Minibinder variants against a WYL domain-containing protein from Hyphomicrobiales

Target, the WYL domain-containing protein: MQSATYTLFRNAILGEQQVVCHYDGRLRELCPHIIGTNRRGEEVVLAWQFAGESSGPLPQWRCLKLANVSNARTREGRWHEGGSHRSTQTCVSEIDLDINVHVRKRR

Starting binder: MSRAEREALLQRLLRAYVRLGIPRGNADEIVEVARENGVSAETQERLLRMLEEAERTGADADRVAEAVWREIEEALR

Structure prediction before any mutation:
């Protein structure tokens, strides 16, 4: 049911791994935080981009449609916690996994 | 365009970003950069049209956010 890319990103959240991929031909180095589906039923991830190519500043949050991700692979590395957005994000409407709720919880 | 009308336009921009799935903190930064650097009303209206069209068509949120930043960066050159 879920795409291979979805499974890769989901596993990266569970393992606190970075993801390196291309999106619209641009290199993205990400720490994925929340995965699920948007209002249109599309597979999406809310990820913290700490490096790679960007219009606008880095680091920043990215709402990525997983169907548009290519060449994704997981990577061990420093986990980047991300900025404050957790209570107000609208990227993922039906949440499957949220790293701060389901993985890193209760600190 | 009056000061109040300029501010209302910026708030419409902010709401449009958030509706597309751009996290609030990122959206606040985009709006603050536009306000502080004097991005023209014409540019702000163009950005709003881009966002409203993206919402209507279901366009990719990240692609739109990238395009918005490119417009701002060009306007500030």
């Amino acid at each position: 049911m879920q795409s291979a890319t979805y499974t890769l990103f989901r596993n990266a959240i569970l393992g606190e791994q970075q993801v390196v991929c291309h999106y619209d031909g641009r290199l993205r180095e990400l720490c994925p935080h929340i995965i699920g589906t948007n209002r249109r039923g599309e597979e999406v991830v809310l990820a913290w981009q700490f490096a790679g190519e960007s219009s606008g500043p880095l680091p920043q949050w990215r709402c990525l449609k997983l169907a548009n991700v290519s060449n994704a692979r997981t990577r061990e590395g420093r986990w980047h916690e991300g900025g404050s957005h957790r209570s107000t994000q609208t990227c993922v409407s039906e949440i499957d996994l949220d790293i701060n709720v389901h993985v890193r919880k209760r600190r | 365009m009056s000061r109040a009308e300029r501010e209302a336009l910026l708030q419409r921009l902010l709401r449009a970003y958030v509706r597309l799935g751009i996290p609030r903190g990122n959206a606040d930064e985009i709006v603050e950069v536009a306000r502080e650097n004097g991005v023209s009303a014409e540019t702000q209206e163009r950005l709003l049209r881009m966002l409203e069209e993206a919402e209507r068509t279901g366009a990719d949120a990240d692609r739109v956010a990238e395009a918005v930043w490119r417009e701002i960066e060009e306007a500030l050159r």

All structures and binding outcomes here are computed predictions, and none comes from a laboratory measurement.

1. With the starting binder as the reference, what does N26T in its second helix do? Predicted affinity falls sharply. Binder N26 hydrogen-bonds to target Q60 and the backbone of target W61, and also rests against W61. With threonine, the binder cannot be placed reliably, perhaps because the shorter, branched side chain does not reach those partners.

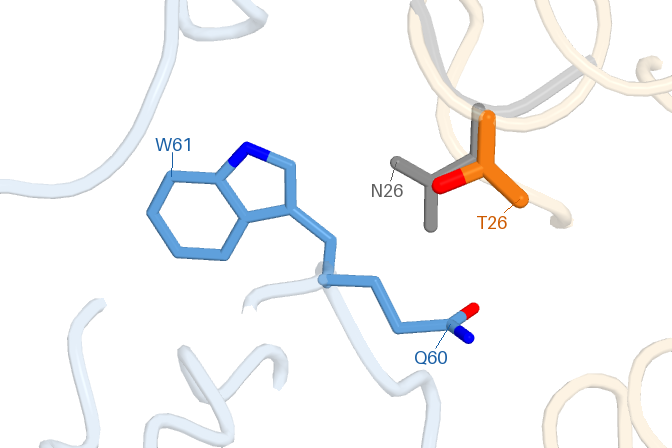
N26T overlaid on the reference pose near target Q60 and W61, with the old side chain gray, the new one orange and target residues blue. In every panel, a dashed line is a polar contact in that particular model; the description keeps to bonds found in a majority of the models.

2. How does E66L, in the binder's fourth helix, compare with the reference? It underperforms by a wide margin in silico. Binder E66 forms salt bridges with target R26 and R62 and hydrogen-bonds to the side chain and backbone of target S55. Leucine offers neither charge nor a polar tip, which probably explains why no dependable complex emerges.

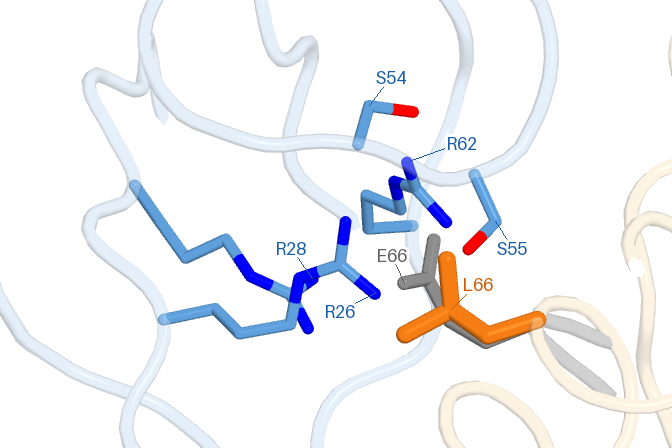
E66L on the reference pose, with target R26, R28, S54, S55 and R62.

3. What follows from P23W, in the loop after the binder's first helix? There is a large fall in predicted affinity. Binder P23 nestles against the hydrophobic target residues L46 and W61, whereas the tryptophan candidate has no clear binding position. Tryptophan is hydrophobic too, but it may be too bulky here, and it gives up proline's restraint on the loop.

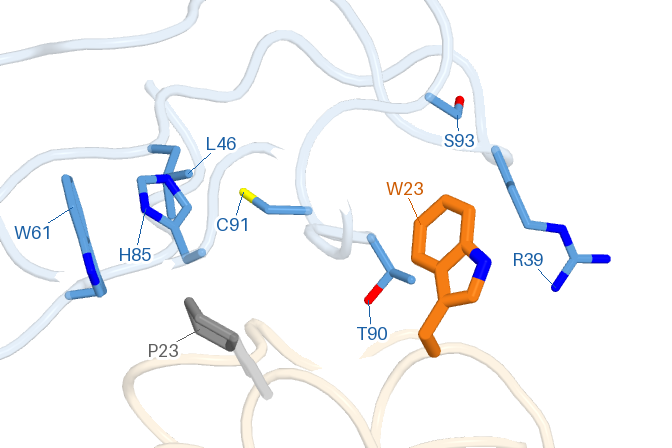
P23W on the reference pose, with target residues including L46, W61, T90 and C91.

4. Does W69L, in the binder's fourth helix, change predicted affinity? Yes, it falls steeply. Binder W69 lies along the target loop formed by S55, G56 and P57, and with leucine the binder's placement becomes uncertain. A broad, flat ring likely covers this stretch in a way that a smaller aliphatic group cannot.

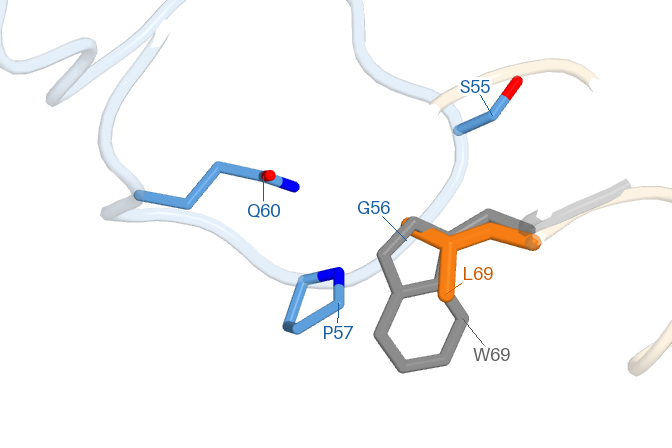
W69L overlaid on the reference pose beside target S55, G56, P57 and Q60.

5. Back in the binder's loop, how does P23N fare? This candidate greatly underperforms the reference in silico and yields no trustworthy bound structure. A polar amide is plausibly a poor substitute for the proline ring against target L46 and W61, and the loop may also become more flexible.

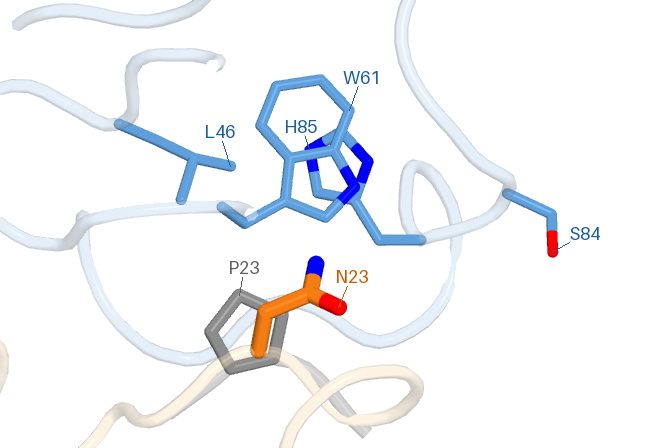
P23N on the reference pose, with target L46, W61, S84 and H85.

6. What is the effect of D60R, in the loop before the binder's fourth helix? Predicted affinity falls far below that of the reference. Binder D60 hydrogen-bonds to target Y23 and N68 and sits against Y23. Arginine replaces a short hydrogen-bond acceptor with a long, positive donor that probably cannot keep this arrangement, although the complex is too uncertain to show its contacts.

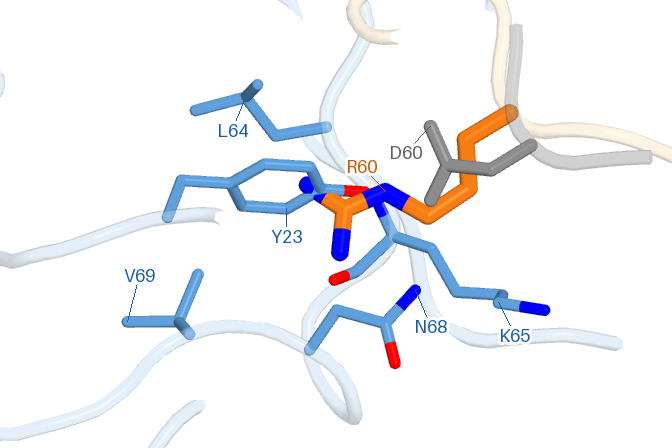
D60R on the reference pose, with target Y23, L64, K65, N68 and V69.

7. Where does E29Q, in the binder's second helix, leave the design? It outperforms the reference in silico and becomes the new reference. Both glutamate and glutamine only graze target P57, so the contacts do not explain the gain. The edit removes a negative charge while keeping nearly the same shape.

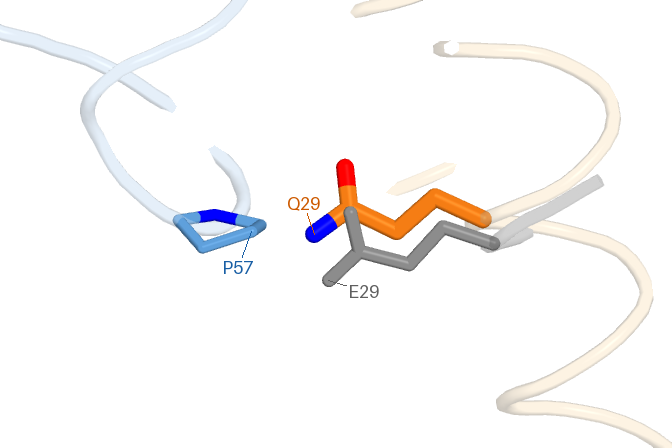
E29Q beside target P57.

8. With E29Q carried forward, what does E66D do in the binder's fourth helix? Predicted affinity falls, so the glutamate stays. Aspartate keeps the salt bridges to target R26 and R62, adds another to target R28 and still touches target S55, but loses the hydrogen bonds to S55 and the close fit against target R26 and S54. Elsewhere, binder N26 no longer rests against target W61, and binder E73 loses its hydrogen bond to the backbone of target G56. Charge alone seems insufficient without glutamate's reach.

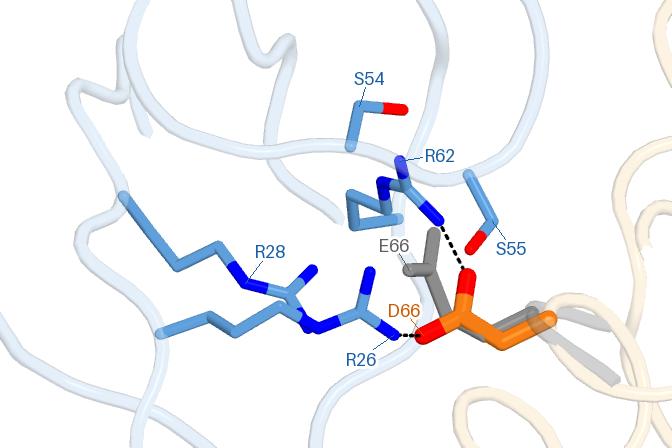
E66D among target R26, R28, S54, S55 and R62.

9. How does the binder respond to the loop edit D60T? It underperforms heavily in silico, with no well-defined complex. In the reference, binder D60 hydrogen-bonds to target Y23 and N68 despite lying near the like charge of target D24. Threonine would relieve that repulsion, so the result suggests that the carboxylate's bonds are worth more than the relief.

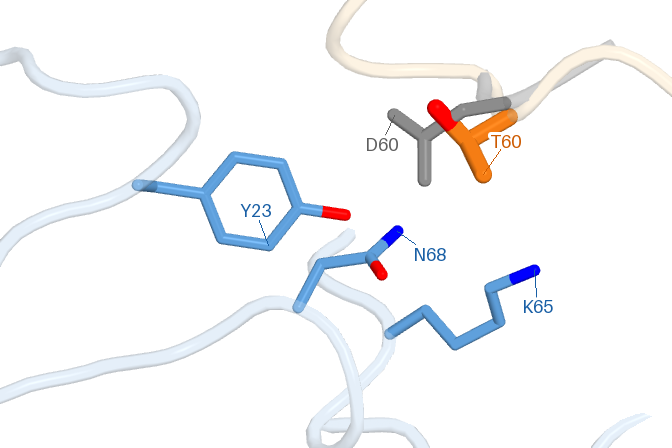
D60T overlaid on the reference pose near target Y23, K65 and N68.

10. What happens with R70M, in the binder's fourth helix? Predicted affinity falls a long way, and the binding position becomes uncertain. Binder R70 lies close to target R26, another positive residue, so its contacts do not explain why a neutral replacement costs so much. The arginine might help stabilize its own helix through nearby glutamates.

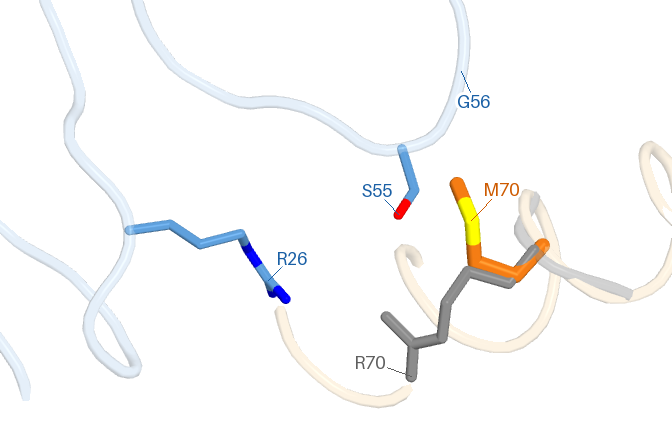
R70M on the reference pose, with target R26, S55 and G56.

11. How does G21L, in the loop after the binder's first helix, turn out? In silico, it severely underperforms the reference. Binder G21 makes only glancing contact with target C63, T90 and C91, and the leucine candidate cannot be positioned with any certainty. There may be little room for a side chain, or the turn may need backbone angles that glycine adopts most easily.

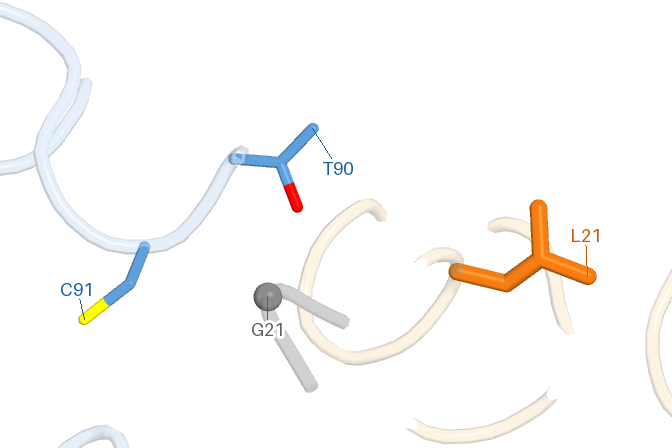
G21L overlaid on the reference pose beside target T90 and C91.

12. In the same binder loop, what does P23V do? It brings a steep fall in predicted affinity, without a reliable bound structure. Valine is nonpolar and close to proline in size, yet it does not stand in for it against target L46 and W61. With large, polar and small hydrophobic replacements all faring poorly, the likely requirement is proline's own ring and the loop shape it imposes.

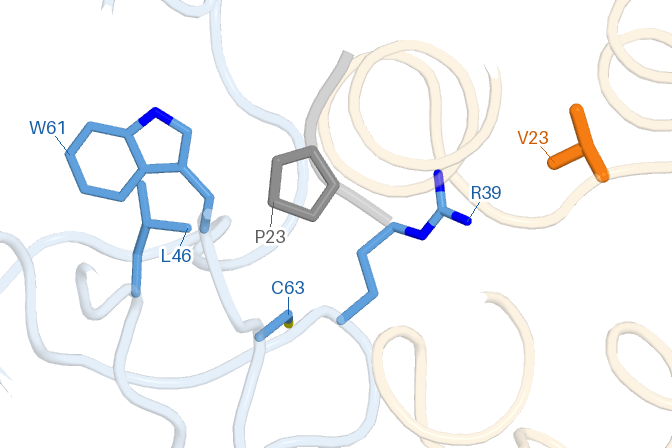
P23V on the reference pose, with target R39, L46, W61 and C63.

13. What comes of N26W, in the binder's second helix? The candidate underperforms by a large margin in silico. Binder N26 hydrogen-bonds to target Q60 and the backbone of target W61, while tryptophan leaves the interface unresolved. Taken with N26T, this suggests that the site suits a slender amide better than a bulky ring or a short, branched group.

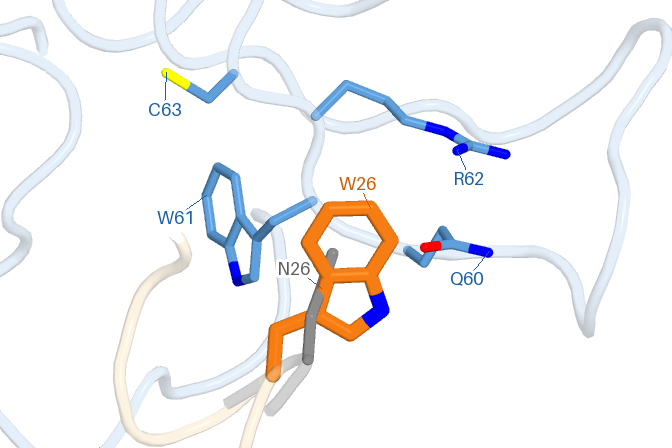
N26W on the reference pose, with target Q60, W61, R62 and C63.

14. How does V18S, in the binder's first helix, compare? Predicted affinity rises sharply, and V18S/E29Q becomes the reference. Valine and serine both hydrogen-bond to target T90 through their own backbone. Elsewhere, binder N26 loses its snug contact with target W61, as does binder E66 with target R26. These changes do not account for the gain, though a smaller, polar side chain may sit more comfortably beside this target loop.

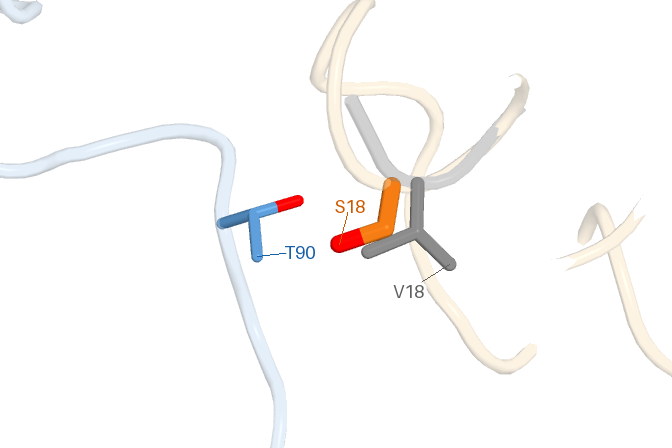
V18S beside target T90.

15. What does the charge reversal E73R do in the binder's fourth helix? It outperforms the reference in silico, making V18S/E29Q/E73R the new reference. Glutamate's hydrogen bond to the backbone of target G56 disappears, and arginine only brushes target S55. Meanwhile, binder Q29 settles against target P57, and binder N26 loses its hydrogen bond to the backbone of target W61. The benefit may come from this shift in fit or from the altered overall charge.

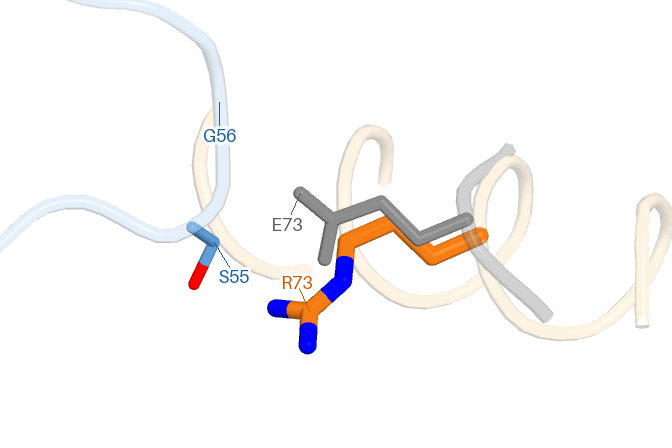
E73R near target S55 and G56.

16. Does N26Q, in the binder's second helix, move predicted affinity? It stays about level, and the reference keeps its asparagine. Both residues lie against target Q60 and hydrogen-bond to it through their own backbone. Glutamine adds a hydrogen bond to the backbone of target W61, to no evident advantage. In this background, either amide appears acceptable.

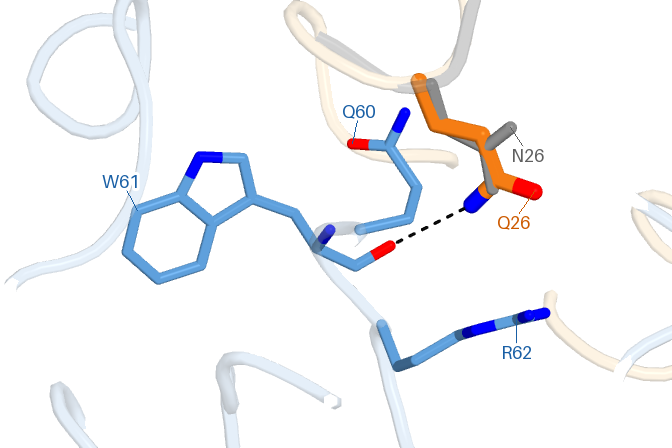
N26Q with target Q60, W61 and R62.

17. What is the result of R73Q, in the binder's fourth helix? Predicted affinity falls, so arginine is retained. Where arginine only skims target S55, glutamine hydrogen-bonds to its backbone. However, the backbone of binder N26 loses its bond to target Q60, and binder Q29 no longer rests against target P57. As with glutamate at this position, a direct bond to the target loop may come at the expense of the fit nearby.

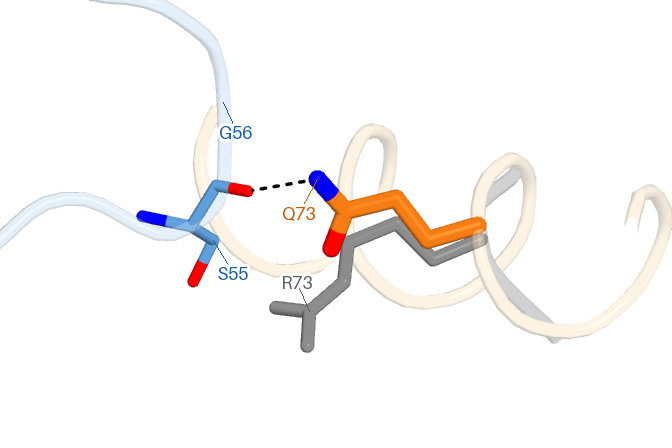
R73Q near target S55 and G56.

The best candidate in the series is V18S/E29Q/E73R, which far outperforms the starting binder in silico and has a confidently modelled interface. Its sequence is: MSRAEREALLQRLLRAYSRLGIPRGNADQIVEVARENGVSAETQERLLRMLEEAERTGADADRVAEAVWREIREALR

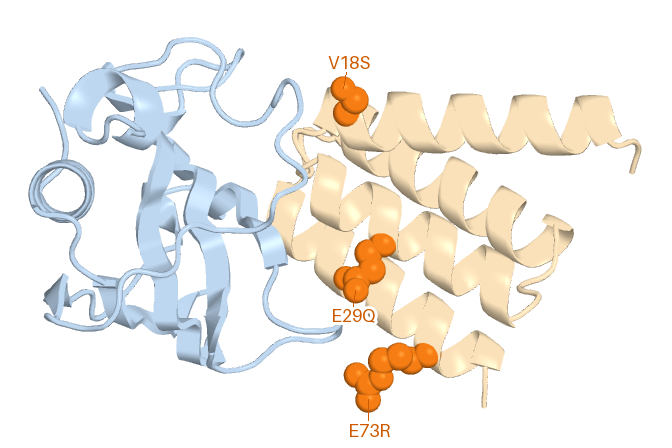
The whole final complex, with the target pale blue, the binder pale orange and the side chains changed by V18S/E29Q/E73R as orange spheres.

For this target, the predictions favor an acidic patch in and just before the binder's fourth helix. Binder E66 pairs with target R26 and R62 while hydrogen-bonding to target S55, and glutamate is preferred there over both aspartate and leucine. Binder D60 supplies a short carboxylate for target Y23 and N68. Between them, binder D62 forms salt bridges with target R28 and R62, and the positive binder R63 pairs with target D24, although neither position is varied here. Further along, binder W69 provides a broad aromatic surface for the target loop from S55 to P57.

On the other side of the interface, the predictions favor keeping binder G21 and P23, with the proline seated against target L46, W61, R62 and C63. Amides suit the area around target Q60: asparagine or glutamine at binder position 26, and glutamine rather than glutamate at position 29. The backbones of binder S18 and R19 hydrogen-bond to target T90 and R39, respectively. Serine is strongly preferred to valine at binder position 18, and arginine is the best residue tried at binder positions 70 and 73, for reasons their direct contacts leave open.

The edits to avoid, according to these predictions, are those that replace the binder's loop glycine or proline, remove the carboxylate of its D60 or E66, trade its W69 or R70 for an aliphatic side chain, or put a bulky or short, branched residue at its position 26. An added hydrogen bond or salt bridge does not by itself raise predicted affinity, so each side chain is best judged together with the contacts that the rest of the binder keeps.